# A minibinder for a bacterial cupin domain

Our target was a bacterial cupin domain-containing protein.

Target sequence: MGATADWTVSFELSGEARRAALERADAVLRSWGLVMPPGEPLVLHFGLGEFERIGEIEYWIVNDTDNRYCGKFLFLFDGQRCPSHCHGAKDETFFIVRGNVAMTVDGEERLLRPGDVLKMPPGRVHTFAAVGGPALVLEVSLPSVQGDNFFDDRRIGAEGVI

Starting minibinder: MAKKVKEAMEEEIERRDAHFSDRLKAQLYALLDLLEDAGDDEGDKELVREVADRIEELMRKRSPSFKFEYDEDGEIVKFNFFVF

Backbone model:
Amino acid sequence: MGATADWTVSFELSGEARRAALERADAVLRSWGLVMPPGEPLVLHFGLGEFERIGEIEYWIVNDTDNRYCGKFLFLFDGQRCPSHCHGAKDETFFIVRGNVAMTVDGEERLLRPGDVLKMPPGRVHTFAAVGGPALVLEVSLPSVQGDNFFDDRRIGAEGVI
Amino acid sequence: MAKKVKEAMEEEIERRDAHFSDRLKAQLYALLDLLEDAGDDEGDKELVREVADRIEELMRKRSPSFKFEYDEDGEIVKFNFFVF
Repeated sequence: MGATADWTVSFELSGEARRAALERADAVLRSWGLVMPPGEPLVLHFGLGEFERIGEIEYWIVNDTDNRYCGKFLFLFDGQRCPSHCHGAKDETFFIVRGNVAMTVDGEERLLRPGDVLKMPPGRVHTFAAVGGPALVLEVSLPSVQGDNFFDDRRIGAEGVI
Repeated sequence: MAKKVKEAMEEEIERRDAHFSDRLKAQLYALLDLLEDAGDDEGDKELVREVADRIEELMRKRSPSFKFEYDEDGEIVKFNFFVF
């Protein structure tokens, strides 16, 4: 029996639930006339097991640690939330491609609409949710690196760190 | 027969292509070739372990939790991989 990839700590939806979630997202993306990058999407519930409420789908363009740049799309179903967190090193900028996003930064909420840009330097605590329908966010940033994601909810990852 | 370690790792690296530079891929594929050769030729378990350890070192720069799991005969049976 050969070795296979195995996620011993489950941050991702799997099996039929994963397939169904991706199919639902694809239908929305097609209705917007959009095509996502071809790689394997990351379908996250952050280990909390409540994907529909706390979760997101990430479509990766590039995460190049050698040349120090990263780009990915974040898809959120209506009402779905990316949980509160910050980064130690990653400097990122969000661009709203479709839908509306309620973005909370350091406890202050603002509504972001398609075309809006928001810079998010390291250390800035943020959480966001799609409101009034699904949303698509483009994230451009420094590389995404394991150990640089600090979540307020300590159940996520290793005492809040992924 | 189930997939071999080399094939399984190569498949996963390609599935996660956005996370692997060309340089890192070249390093990993070369080590995976060596891992296969060491496992096929005479069953050199010491070399297999040394090469696997090197692969783990490279993978851990991207995924600190990466590790191979071994059965009681010293054969690799699993690996974990996660990028976020």

Every structure and binding outcome we will discuss was computed by a predictive model, and none was measured.

## The first helix and the loop after it

Round 1 made the mutation E12P in the binder's first helix, where the glutamate rested against target A5. It was predicted to impair binding. The variant could not be placed on the target with confidence, so we had no new contacts to read. Proline lacks the backbone NH that a helix needs, and it may have distorted this one.

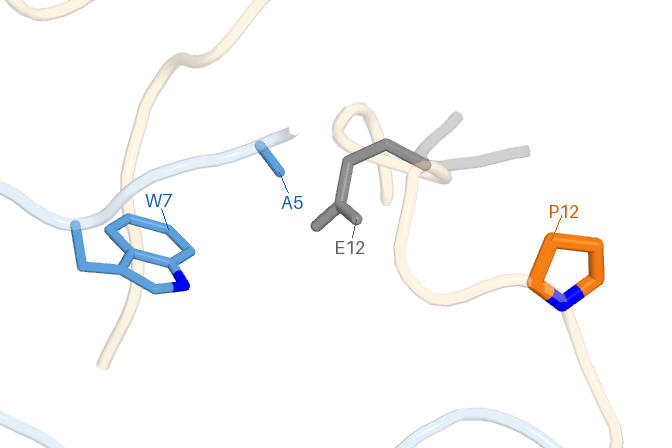
E12P, laid onto the earlier pose near target A5 and W7, with the old side chain gray, the new one orange and target residues blue. Here and below, any dashes link polar atoms that lie close in one sampled model; a bond that most other predictions lack is treated as absent in the text.

In round 2, R16A removed a loop arginine that formed a salt bridge with target E12. Predicted binding was essentially unchanged, and the starting design remained the current lead. The alanine made no lasting contact, while binder S65 gained a hydrogen bond to target Q146. The salt bridge seemed dispensable, as exposed ones often are.

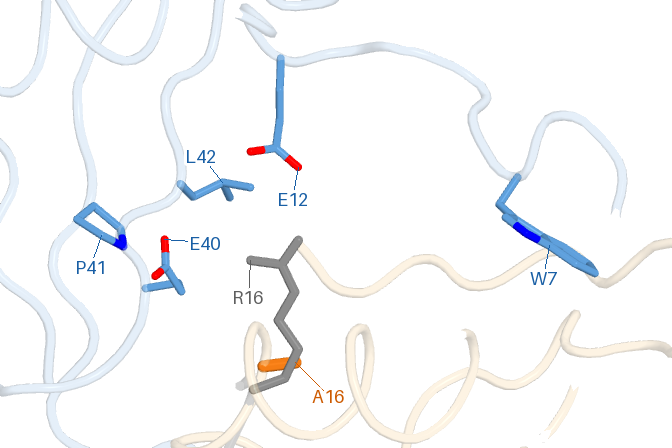
R16A, with target W7, E12, E40, P41 and L42.

Round 3 was A18L. This loop alanine lay against target W60 and V62, and its backbone hydrogen-bonded to that of target N63. The variant was predicted to bind worse, and its position on the target was uncertain. Where two backbones meet so closely, there may simply be no room for leucine.

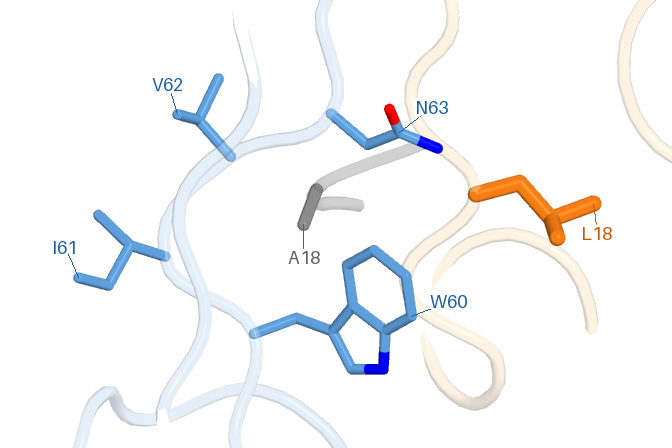
A18L, laid onto the earlier pose beside target W60, I61, V62 and N63.

## The binder's tail and first strand

Round 4 took us to the tail with F82G, replacing a ring that sat against target F11 and E12. The model predicted worse binding and again found no reliable placement. Glycine both removes a hydrophobic surface and loosens the backbone, and either could have been responsible.

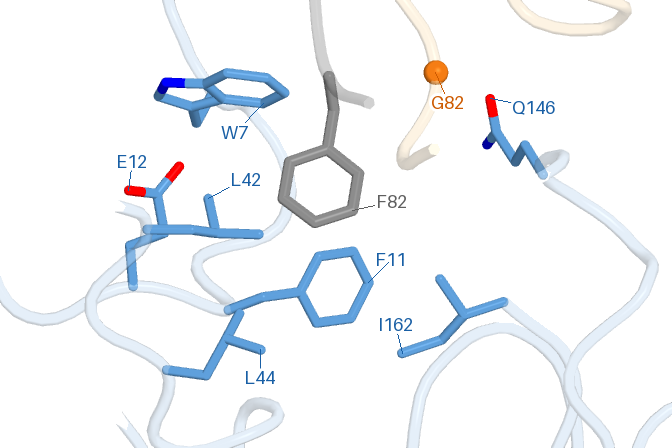
F82G, laid onto the earlier pose among target W7, F11, E12, L42, L44 and I162.

In round 5, F68Y added a hydroxyl to a residue in the first strand that had no regular contact with the target. This was predicted to improve binding greatly, and the variant became the current lead. The tyrosine did not engage the target either. Elsewhere, binder R23 settled against target D66 and binder S65 hydrogen-bonded to target Q146, while the backbone of binder F84 lost its bond to target S144. The effect was presumably indirect, perhaps through the way the binder held its loops.

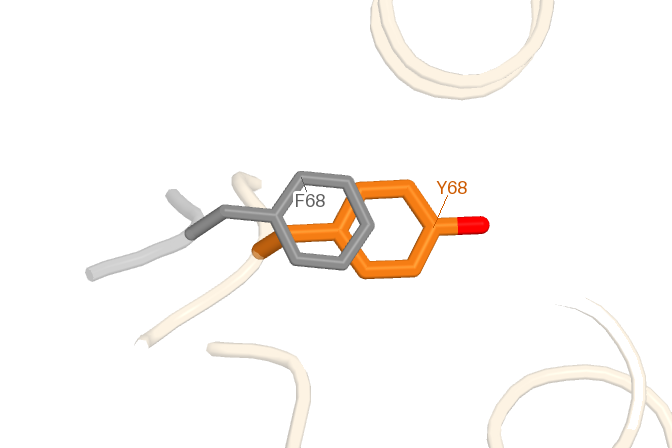
F68Y, with no target residue close enough to draw.

Round 6 moved next door with K67V, at a lysine that also stood clear of the target. The variant was predicted to bind far worse. Valine only grazed target T4. Binder F84 regained its bond to target S144 but left target E58, and binder R62 and S63 lost hydrogen bonds to target Q146. In this sequence, the mutation seemed to disturb the neighboring loop.

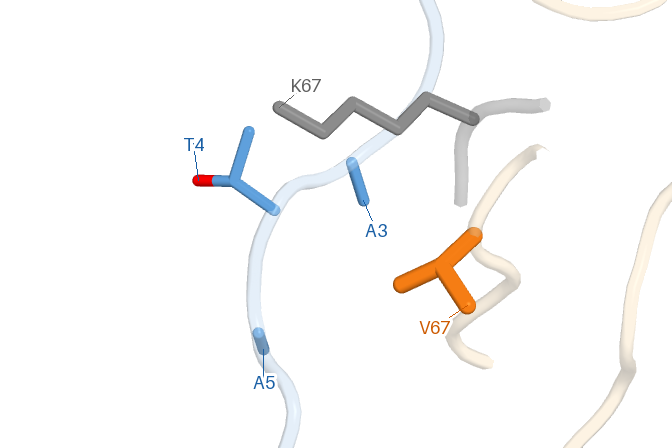
K67V, with target A3, T4 and A5.

## The loops along the interface

Round 7 combined S63A, P64E and V83S. Binder S63 had hydrogen-bonded to target Q146, P64 had leaned on the same glutamine, and V83 had rested on target S144. Together, the mutations were predicted to impair binding severely. The binder shifted, all three new residues merely brushed the target, and binder A18 and H19 lost contacts with target V62 and N63, respectively. Weakening the loop and tail together may have unseated it, though we could not blame any one mutation.

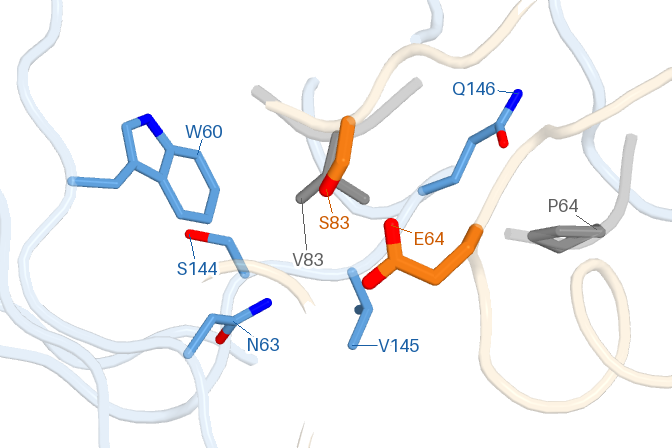
V83S and P64E, with target W60, N63, S144, V145 and Q146.

Round 8 brought D17P, D53E and K67V, all at positions without a persistent target contact. Predicted binding stayed about level, so we kept the current lead. The new proline lay against target G39, E53 and V67 stayed out of contact, and binder F84 lost touch with target H85. Because K67V alone had been so costly in the model, its companions apparently compensated, with the proline the more likely contributor.

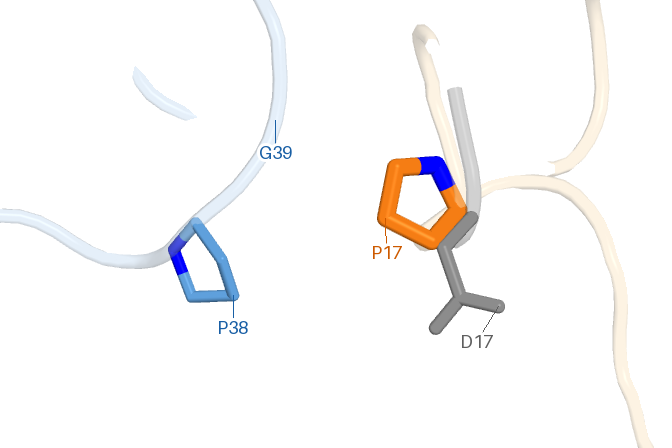
D17P, with target P38 and G39.

In round 9 we had H19F, K61E and F82I. Binder H19 had lain against target W60 and N63, hydrogen-bonding to the latter, and K61 had skimmed target V145. In the current lead, F82 was nestled among target F11, E12, L42, L44 and I162. The combination was predicted to bind worse. F19 kept only W60, E61 made no lasting contact, and I82 turned to target W7 and Q146. Losing the histidine's hydrogen bond and vacating a largely hydrophobic patch were both plausible causes.

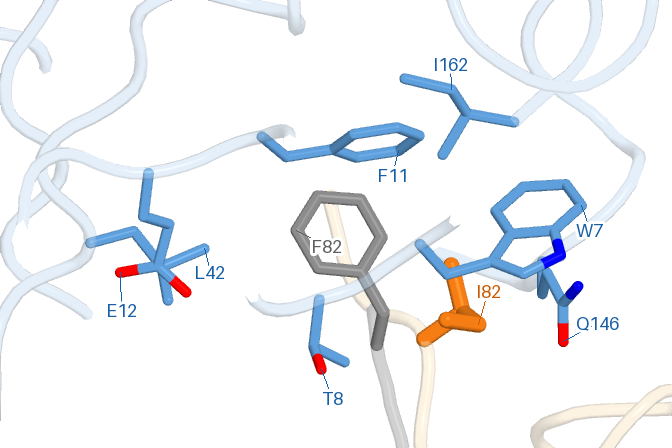
F82I, with target W7, F11, E12, L42, Q146 and I162.

## The side facing target T65, D66 and Q146

Round 10 was L24K, in the binder's second helix, where leucine made glancing contact with target D66. The model predicted much worse binding. Despite its complementary charge, lysine came no closer to engaging the aspartate. Binder R62 lost its salt bridge to target D66 and its backbone bond to target Q146, and binder R15 lost its backbone bond to target E40. Such scattered losses suggested that the leucine helped hold the binder in shape.

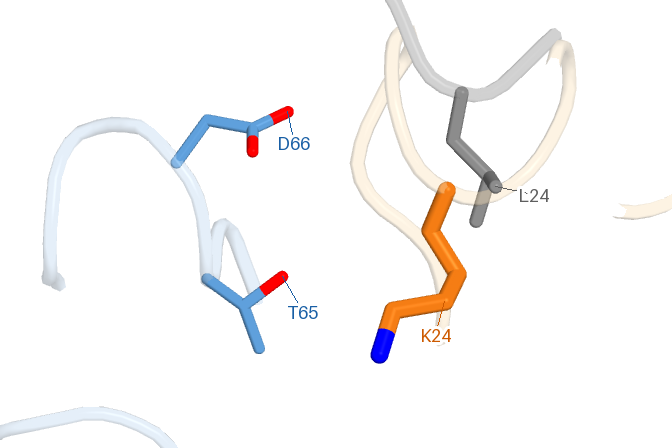
L24K, with target T65 and D66.

Round 11 joined D17P and K67V, at positions that were out of contact, with S63N, at the serine hydrogen-bonded to target Q146. This set was predicted to improve binding, and all three mutations entered the current lead. P17 again met target G39, while binder N63 and V67 only grazed target Q146 and A5, respectively. Binder R62 and P64 lost contacts with target Q146, and binder F84 with target H85, so the contacts did not explain the gain. Proline may have stiffened its loop usefully, but it was never tested alone.

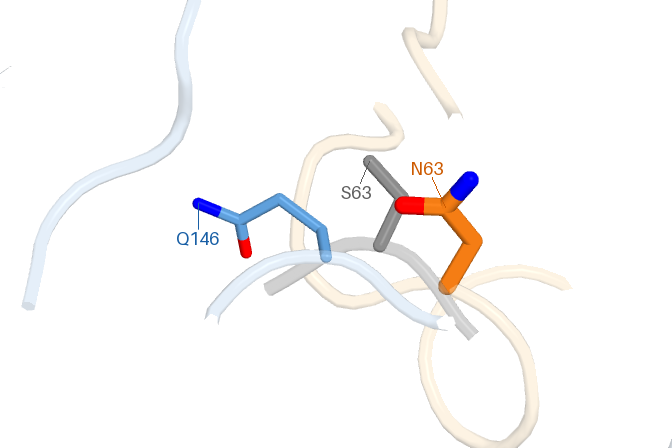
S63N, with target Q146.

Round 12 tried H19Y, S65T and F66M. Binder H19 still held target W60 and N63, S65 rested on target T4 and Q146, and F66 had no regular partner. Predicted binding worsened. Y19 kept both neighbors but hydrogen-bonded to W60 instead of N63, T65 met target W7 and bonded to Q146, and M66 stayed out of contact. The binder shifted, and its R62, F82 and V83 lost contacts with target T65, I162 and S144, respectively. The new bonds apparently did not make up for the displacement.

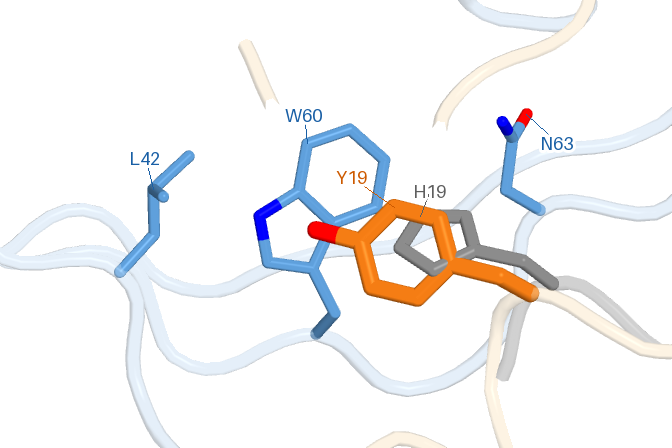
H19Y, with target L42, W60 and N63.

## The tail, helices and loops

Round 13 changed H19 and S65 again, from those same starting contacts, through H19G and S65V, and added F84I. The terminal phenylalanine had been surrounded by target L44, F46, E58, N149 and F151. The variant was predicted to bind far worse, and no trustworthy arrangement emerged. Removing both rings probably cost a good deal of packing, although the three effects could not be separated.

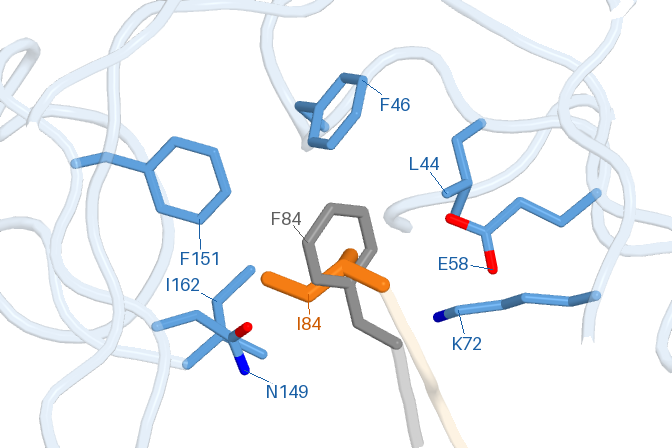
F84I, with target L44, F46, E58, K72, N149, F151 and I162.

Round 14 was R49N, at a position in the third helix that made no steady contact with the target. The variant was predicted to bind better and became the current lead. Asparagine did not reach the target either, so the contacts offered no explanation. A change in the binder's charge or internal packing was one possibility.

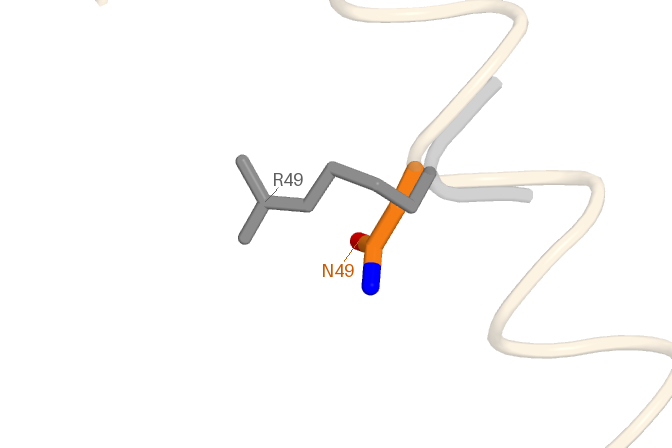
R49N, with no target residue close enough to draw.

Round 15 combined R15A, N63H and P64W. Binder R15 held target E40 through packing, a salt bridge and a backbone hydrogen bond. Binder N63 brushed target Q146, and P64 was once more resting on it. A large loss of binding was predicted. A15 kept only the backbone bond, H63 leaned on target V145, and W64 barely reached target T65 and Q146. Binder S21 and R23 also let go of target D66, and binder V83 of target W60. Both the missing charge pair and the bulkier loop could have contributed.

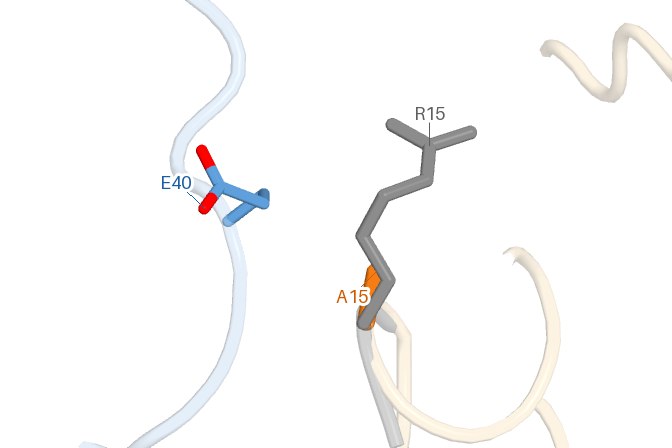
R15A, with target E40.

In round 16 came P17E, L24Q and R62Q. The proline had lain on target G39, the leucine had grazed target D66, and the arginine had rested on target T65 while forming a salt bridge with D66. These mutations were predicted to impair binding sharply. E17 lost contact, but Q24 hydrogen-bonded to target T65, and Q62 to target N63 and Q146. Meanwhile, binder R23, S65 and V83 slipped off target D66, Q146 and V145, respectively. Extra hydrogen bonds seemingly could not replace the proline, leucine and salt bridge together.

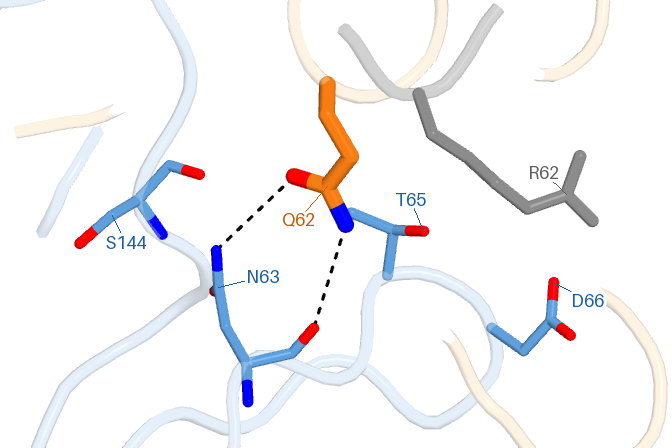
R62Q, with target N63, T65, D66 and S144.

Round 17 made R16M, at an arginine that by now only brushed target E40. The mutation was predicted to impair binding. Methionine found no stable partner, although binder N80 gained contact with target W7. Alanine had been tolerated here in the starting design, so lost charge alone was an unconvincing reason. An exposed hydrophobic side chain, or the changed surroundings, may have mattered.

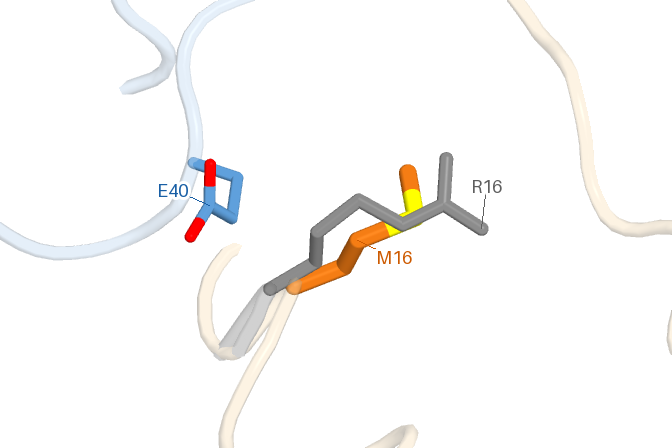
R16M, with target E40.

## The complex as a whole

The best design was the lead from round 14, carrying D17P, R49N, S63N, K67V and F68Y. It was predicted to bind far better than the start, with a confidently modelled interface.

Final minibinder: MAKKVKEAMEEEIERRPAHFSDRLKAQLYALLDLLEDAGDDEGDKELVNEVADRIEELMRKRNPSFVYEYDEDGEIVKFNFFVF

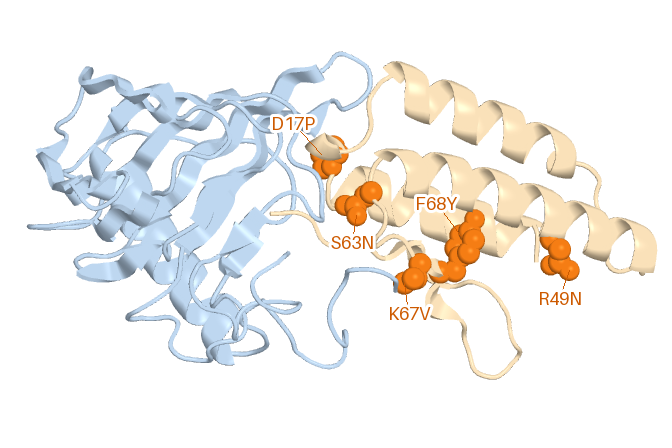
The whole final complex, with the target pale blue, the binder pale orange and the side chains that differ from the start as orange spheres.

So what did this target want? The predictions favored an aromatic tail, with binder F82 against target F11, L42, L44 and I162, and binder F84 against target L44, F46 and F151. Between them, binder V83 covered target W60, S144 and V145. In the first loop, they favored proline at 17 against target G39, a small alanine at 18 where the backbones paired, and histidine at 19 to lie on target W60 and hydrogen-bond to target N63.

Around these, the favored design paired binder R15 with target E40, and binder S21, R23 and R62 with target D66, while compact P64 and S65 rested on target Q146. Many of these preferences rested on combined mutations and so remained tentative. Tyrosine at binder position 68 and asparagine at 49 each improved predicted binding on their own, without direct contact.

The predictions argued against proline at binder position 12, bulk at 18, methionine at 16, polar replacements for L24, and K67V on its own. They also disfavored every variant that gave up H19, F82 or F84.